Mutating a minibinder against a flavodoxin-like protein

The target is a flavodoxin-like domain-containing protein from Acholeplasmatales.

Target sequence: MCMKKSLILYYTYDGNTEKVARIIKNQLNCDMESIKPIKEMQTKGFGKYFWGGTKVFMRKKPKLMKIVSDIPSYDVLLIGTPVWAWTMAPPIVSLLGLDSLKNKAVYFFYTHEGWPGKIEEKFQKLLNPSNQLIDSKGINRAKRTLEELEEEIVLWVQAMHL

Starting binder sequence: DEEEERAYLIEFAQDLIETYRDIYEDYRKAKASAKKDEELIAELERNIKNVKAYIRAVAKELGVPEELEKIVKEIEQ

Modelled complex:
């Protein structure tokens, strides 16, 4: 018997993307790890006020804290991001550049407050072509209750048949 | 370094301009629709304001506020 091994990799700033990741984890009973940028000299120059308002900045491809999960050992990756500046958050750009992120079945989910830009196209463009983007899901938190969002997320995950 | 930072800002400005073209096209379509979706229109207007604010901030840092403002106005026409 061959079982598909899944891993959720996500970035979250205010907890919204983490809430979605936890719903997915509960449905799949899979592994989950938060992606964290290294908190150092990333605040130099223009960018120190760019992401998250006046307080925090990251370069377009920040260095990441060590990822504990053994990415090569997984068959499926579920990658999550908040939508920042109508694109994926910089830590996810860095994640997509990792050598170990190859030959995976990939699902992409993103949290936003309305118009997410062309984020799915941008994600596909950055994803190493050895991977297959199976499906994407936008989670619009502007006008939905947590209960409504959870039901939508659960249905999406169930359709994956993982 | 300052050359790398400036290259980043130029790329970011280009991405923001493309984003503005995309959202303004969606806005035109929403405003022209026979069945007006007022919630969508308000959402697009909020994001139009936000994209312009980002463009202006980046233009100021690049020292080209008038050039980028001209591009914004051209997109709006």
């Amino acid at each position: 018997m061959c079982m598909k091994k899944s891993l959720i990799l996500y970035y979250t700033y205010d907890g919204n993307t983490e809430k979605v990741a936890r719903i997915i984890k509960n449905q799949l009973n899979c592994d989950m790890e938060s992606i964290k940028p290294i908190k150092e000299m990333q605040t130099k120059g223009f960018g120190k006020y760019f992401w998250g308002g006046t307080k925090v900045f990251m370069r377009k491809k920040p260095k990441l804290m060590k990822i504990v999960s053994d990415i090569p050992s997984y068959d499926v990756l579920l990658i999550g991001t908040p939508v920042w500046a109508w694109t994926m958050a910089p830590p996810i750009v860095s994640l997509l550049g990792l050598d170990s992120l190859k030959n995976k079945a990939v699902y992409f989910f993103y949290t936003h407050e309305g118009w997410p830009g062309k984020i799915e196209e941008k994600f596909q463009k950055l994803l190493n072509p050895s991977n297959q983007l199976i499906d994407s899901k936008g989670i619009n938190r502007a006008k939905r209750t947590l209960e409504e969002l959870e039901e939508e997320i659960v249905l999406w995950v169930q359709a994956m048949h993982l | 370094d300052e050359e790398e930072e400036r290259a980043y800002l130029i790329e970011f400005a280009q991405d923001l301009i493309e984003t503005y073209r995309d959202i303004y096209e969606d806005y035109r379509k929403a405003k022209a629709s026979a069945k007006k979706d007022e919630e969508l229109i308000a959402e697009l207007e909020r994001n139009i304001k936000n994209v312009k604010a980002y463009i202006r901030a980046v233009a100021k840092e690049l020292g080209v506020p008038e050039e980028l403002e001209k591009i914004v106005k051209e997109i709006e026409q």

All structures and binding effects here are computed rather than measured, so they may be mistaken.

Round 1 makes L44F in the binder's second helix, and predicted affinity falls sharply. Leu44 rests against the target's Trp115, whereas the phenylalanine variant cannot be placed reliably on the target. Both side chains are hydrophobic, so the likely problem is shape: a rigid ring may not fit where leucine does. The starting design remains the current lead.

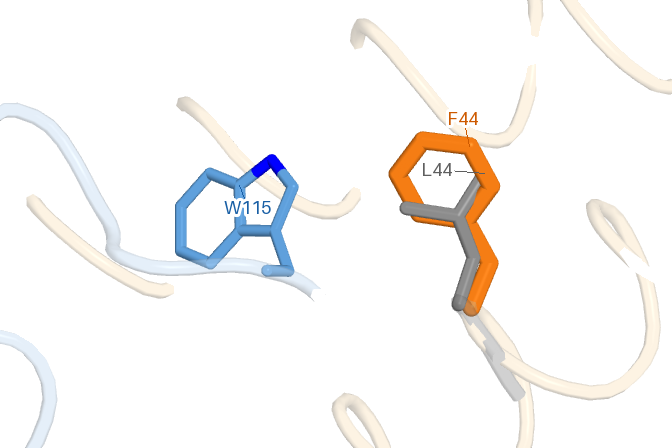
L44F is laid onto the earlier pose beside target Trp115, with the old side chain gray, the new one orange and the target blue. Throughout, dashed lines are the polar contacts of just the one model drawn; the description keeps to bonds found in a majority of the models.

Round 2 combines L40W and N50K, both in helix 2, and the design ranks better. Leu40 has no lasting contact with the target, but Trp40 reaches the target's Trp115. Lys50 lies against the target's Trp86, as Asn50 does. The added aromatic contact may help, as may lysine's long hydrocarbon stem beside an indole ring, but their effects cannot be separated. Both mutations are carried forward.

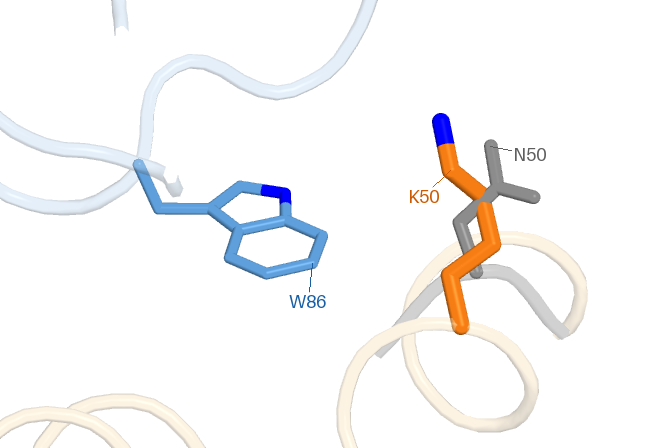
N50K is shown beside target Trp86.

In round 3, I23V in helix 1 and E38P in helix 2 are together predicted to improve binding. The smaller Val23 keeps isoleucine's contact with the target's Trp115, and neither residue at position 38 engages the target. Elsewhere, binder Glu43 gains a hydrogen bond to the backbone of that tryptophan, and binder Val58 meets target Phe50. A subtle adjustment in how the helices sit could explain this, though either mutation might be responsible. Both join the current lead.

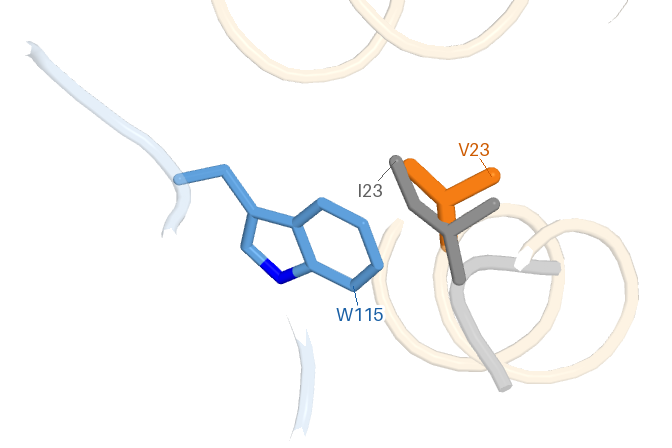
I23V appears next to target Trp115.

Round 4 tries V72I in helix 3, and predicted affinity is essentially unchanged. Neither valine nor isoleucine makes steady contact with the target, so the extra carbon presumably adds nothing to the interface. The current lead keeps Val72.

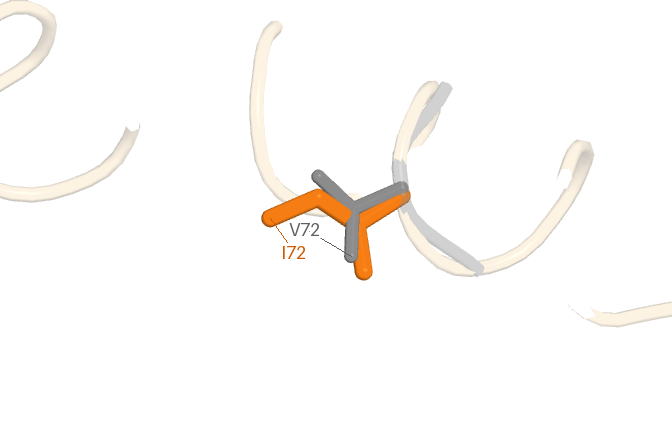
V72I is shown with no target residue near enough to draw.

With E61A in helix 2, round 5 ranks about level with the current lead. Glu61 has no consistent partner on the target in this design, and neither does alanine. The charge seems dispensable, but removing it brings no advantage, and the mutation is not kept.

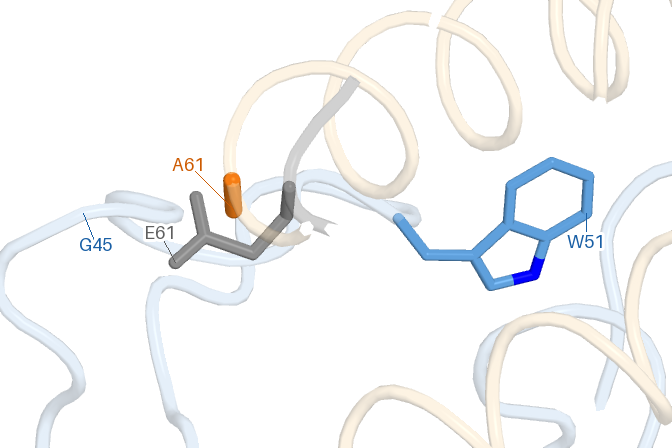
E61A is shown with target Gly45 and Trp51.

Round 6 pairs L16T with E39L, and the result is expected to be a weaker binder. In helix 1, Leu16 sits against the target's Trp86, a contact that the shorter, more polar threonine loses. In helix 2, leucine cannot replace the salt bridge from Glu39 to the target's Lys143. Binder Phe12 also parts from target Ala85, and binder Tyr54 and Val58 from target Phe50. Either mutation could be loosening the interface, and both are dropped.

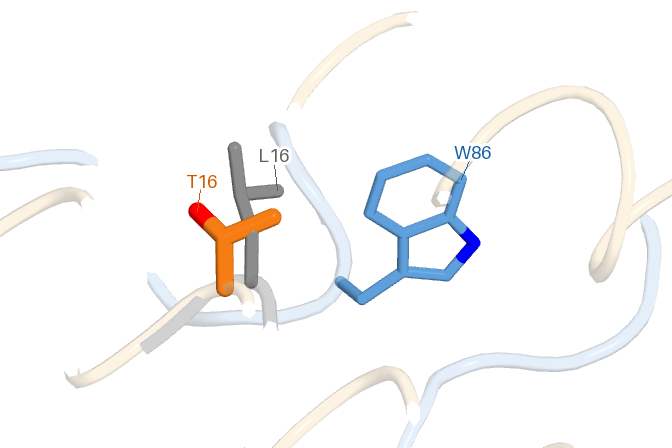
L16T appears beside target Trp86.

Round 7 introduces D22H and D26A in helix 1, and predicted affinity falls. His22 preserves the contacts of Asp22 with the target's Trp115 and Lys118. Ala26, however, gives up aspartate's hydrogen bond to that tryptophan and its salt bridge to that lysine. Binder Asp15 also switches its salt bridge from target Lys60 to target Lys122. The missing polar group at position 26 is a plausible cause, although histidine may contribute. Neither mutation is retained.

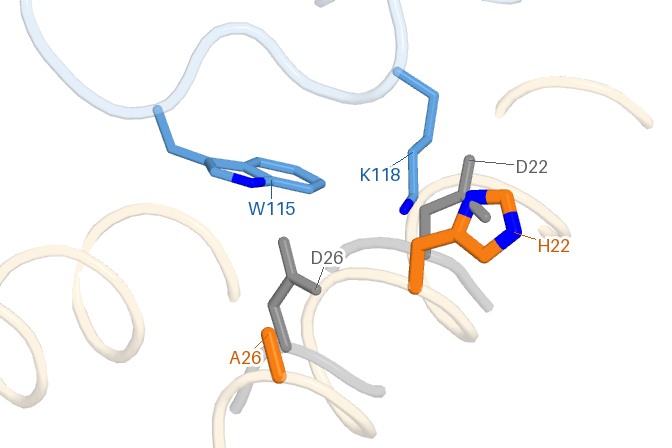
D22H and D26A are shown with target Trp115 and Lys118.

Y8F, in round 8, leaves the ranking about where it was. Tyr8 in helix 1 touches the target's Phe57 and Lys60, while phenylalanine keeps only the Phe57 contact. This suggests that the hydroxyl and the contact with lysine add little here. Tyr8 stays in the current lead.

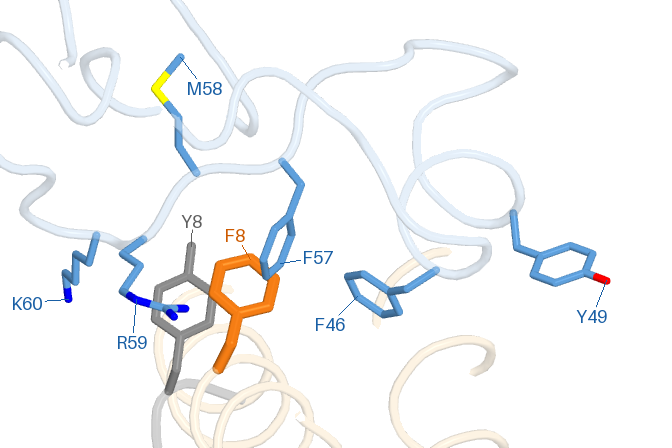
Y8F is shown among target residues including Phe57, Met58, Arg59 and Lys60.

Round 9 places E5F in helix 1, with no appreciable change in predicted binding. Glu5 has no persistent target contact in the current lead. Phe5 finds the target's Phe57, but binder Val58 loses touch with target Phe50. The gain and loss may offset each other, or both may be minor. A new aromatic contact does not guarantee progress, and this one is set aside.

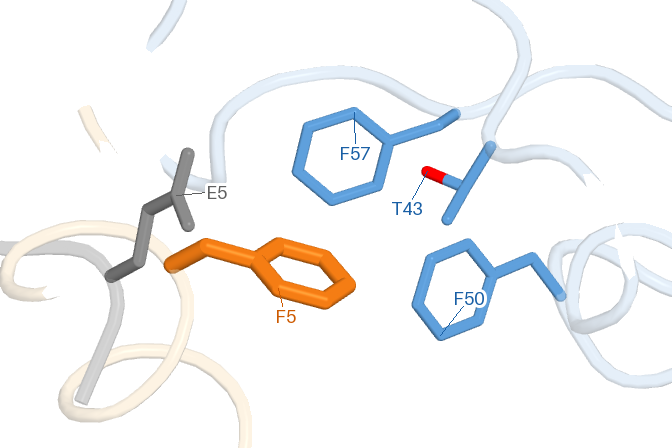
E5F appears with target Thr43, Phe50 and Phe57.

Round 10 brings E11P and L44N, which are predicted to destabilize the complex severely. In the current lead, Glu11 lies along the target's Lys60 and forms a salt bridge with it, while Leu44 meets the target's Trp115. The variant has no trustworthy binding arrangement, so the explanation rests on general chemistry. Proline removes the charge and may distort helix 1, and asparagine puts a polar amide in a hydrophobic spot on helix 2. Either could be enough, and the current lead stands.

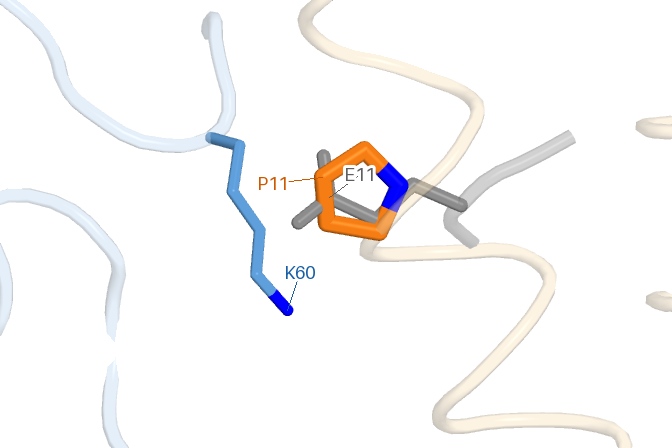
E11P is shown beside target Lys60.

Round 11 changes helix 2 with N47F and Y54F, and the design ranks far worse. Asn47 hydrogen bonds to the target's Trp86 and touches its Trp115, while Tyr54 leans on the target's Phe50 and Trp86. With both replaced, the binder's position becomes uncertain. Phe47 is bulkier and cannot make asparagine's hydrogen bond, which makes it a reasonable suspect, but the loss of the tyrosine hydroxyl is not tested alone. Both mutations are discarded.

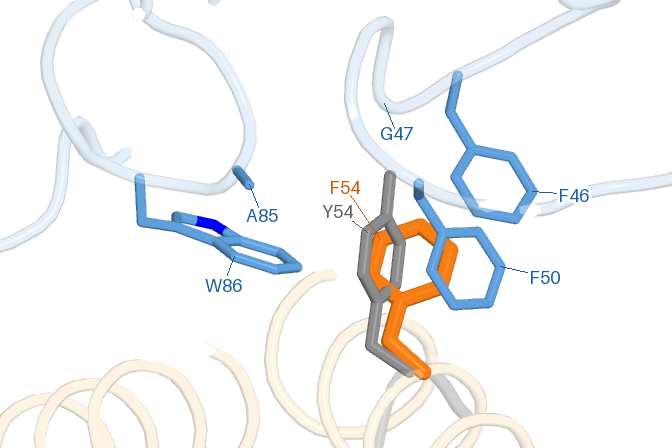
Y54F is laid onto the earlier pose near target residues including Phe50, Ala85 and Trp86.

For round 12, helix 1 receives F12M and T19M, and predicted affinity drops steeply. Phe12 contacts the target's Phe50 and Ala85. Thr19 nestles against the target's Trp86 and Trp115 and hydrogen bonds to its Lys122. No dependable complex emerges for the variant. Flexible methionine may be a poor substitute for a flat ring, for a compact hydroxyl-bearing side chain, or for both. The current lead is unchanged.

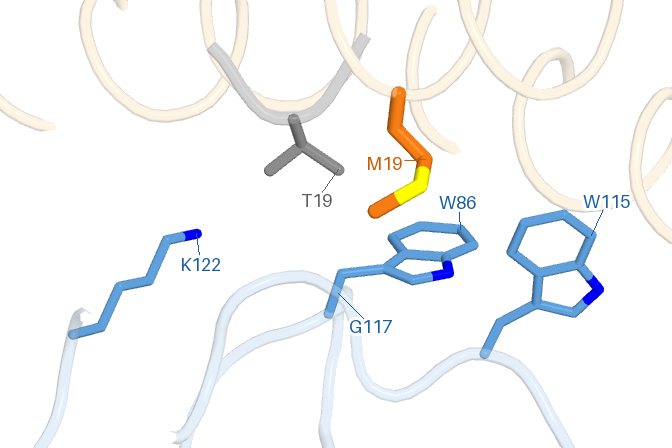
T19M is shown with target Trp86, Trp115, Gly117 and Lys122.

Round 13 swaps acids for amides in helix 1 with E11Q and D26N, and is predicted to impair binding greatly. Gln11 only grazes the target's Lys60, where glutamate forms a salt bridge. Asn26 stays against the target's Trp115 but lacks aspartate's hydrogen bond to it and the salt bridge to target Lys118. Binder Asp15 also loses its bridge to target Lys60, and binder Glu43 its bond to the target's Trp115 backbone. Since the shapes hardly change, negative charge probably matters at one or both positions. The acids are kept.

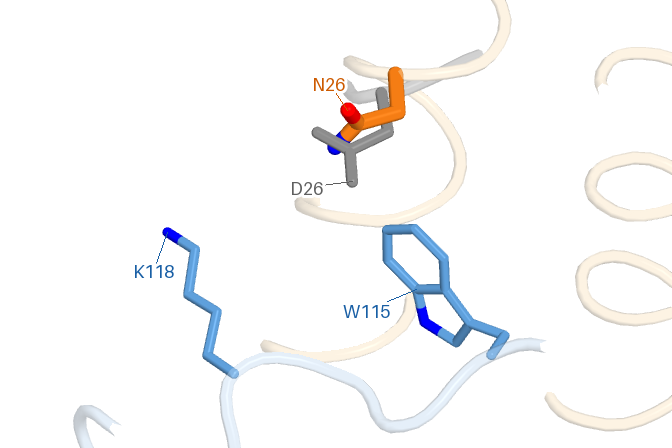
D26N appears beside target Trp115 and Lys118.

Round 14 tests N47K alone, and the variant is expected to be a much weaker binder. Lys47 still touches the target's Trp115, but the hydrogen bond to target Trp86 disappears and the binder shifts. New contacts form, including binder Val51 with target Trp115. Meanwhile, binder Phe12 leaves target Phe50, and the salt bridges from binder Glu4 and Asp15 to target Arg59 and Lys60 break. Together with round 11, this suggests that a short, hydrogen-bonding side chain at position 47 helps hold the binder in register. Asn47 stays.

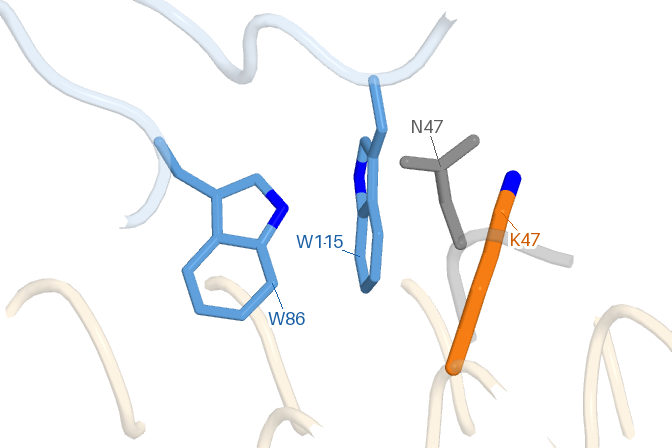
N47K is shown with target Trp86 and Trp115.

In round 15, F12Q and R46E together rank far worse. Phe12 in helix 1 offers a hydrophobic ring to the target's Phe50 and Ala85, while Arg46 in helix 2 only brushes the target's Glu113. The variant's placement is too uncertain to assign contacts. Glutamine removes the ring, as methionine does in round 12, and Glu46 could repel the nearby target acid. Neither effect is isolated, and neither mutation is adopted.

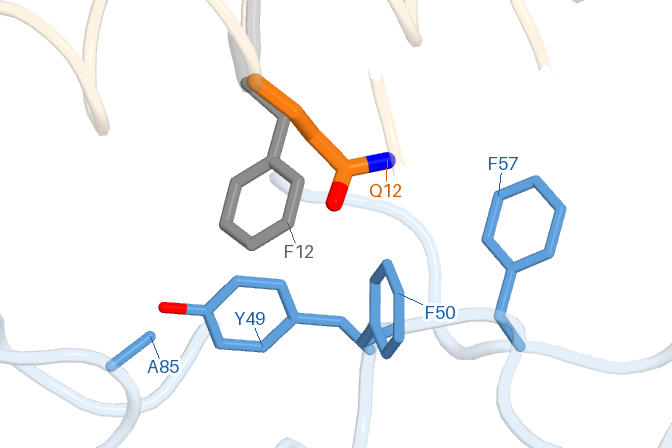
F12Q is laid onto the earlier pose with target Tyr49, Phe50, Phe57 and Ala85.

Round 16 makes V51L in helix 2, which is predicted to destabilize the complex markedly. Leucine contacts the target's Trp86 just as valine does. Binder Ala57 gains a contact with target Tyr49, but binder Asn47 separates from target Trp115, and binder Asp26 loses its salt bridge to target Lys118. The longer side chain may nudge the helix out of place, though these changes do not fully explain so large an effect. The current lead retains Val51.

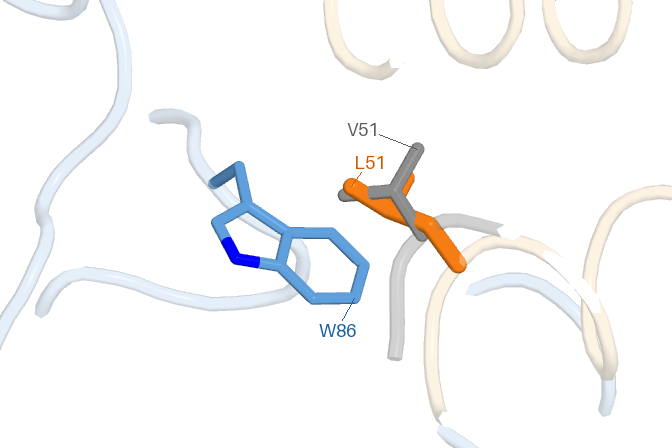
V51L appears next to target Trp86.

Round 17 introduces E43T in helix 2, and predicted affinity rises. Thr43 keeps the contact with the target's Gly114 but lacks glutamate's hydrogen bond to the backbone of target Trp115. The salt bridges from binder Asp15 and Asp26 to target Lys60 and Lys118 also disappear, so the contacts do not account for the gain. One possibility is that a small neutral residue is more comfortable near the target's acidic Glu113. The mutation enters the current lead.

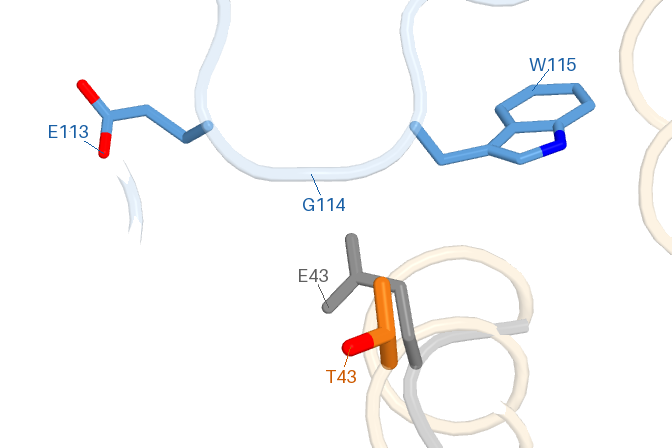
E43T is shown with target Glu113, Gly114 and Trp115.

The best design overall is the one from round 17, carrying I23V, E38P, L40W, E43T and N50K. It ranks far better than the starting design, and its interface is predicted with confidence.

Final binder sequence: DEEEERAYLIEFAQDLIETYRDVYEDYRKAKASAKKDPEWIATLERNIKKVKAYIRAVAKELGVPEELEKIVKEIEQ

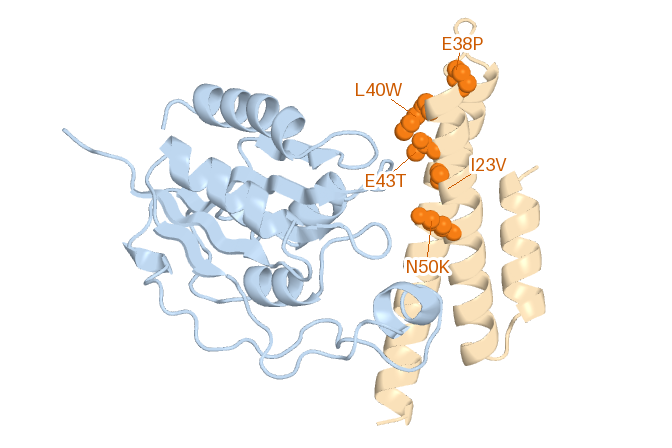
The whole final complex is shown with the target pale blue, the binder pale orange and side chains that differ from the start as orange spheres.

The predictions favor a binder whose first two helices fit closely around the target's loop residues Trp86 and Trp115. Binder Leu16, Lys50, Val51 and Tyr54 cover the former, and binder Asp22, Val23, Trp40 and Leu44 line the latter. Binder Thr19 and Asn47 reach both, with Asn47 supplying a hydrogen bond to target Trp86. The clearest preferences come from single mutations in the binder: leucine over phenylalanine at 44, asparagine over lysine at 47, valine over leucine at 51 and threonine over glutamate at 43. In each case the more compact side chain is favored, whereas position 40, initially out of contact, has room for tryptophan.

Around this center, the predictions favor an aromatic ring at binder position 12, a hydrophobic residue at 16 and a small polar one at 19. They also favor acids at 11, 26 and 39, facing the target's Lys60, Trp115 and Lys143 respectively. These preferences come from paired mutations, so each is less certain, and round 17 shows that not every salt bridge is needed. The substitutions tried at binder positions 5, 8, 61 and 72 make little difference. For predicted affinity, the changes to avoid are extra bulk at 44, 47 or 51, polar replacements for the hydrophobic contacts, proline within helix 1, and neutralizing Glu11 and Asp26 together.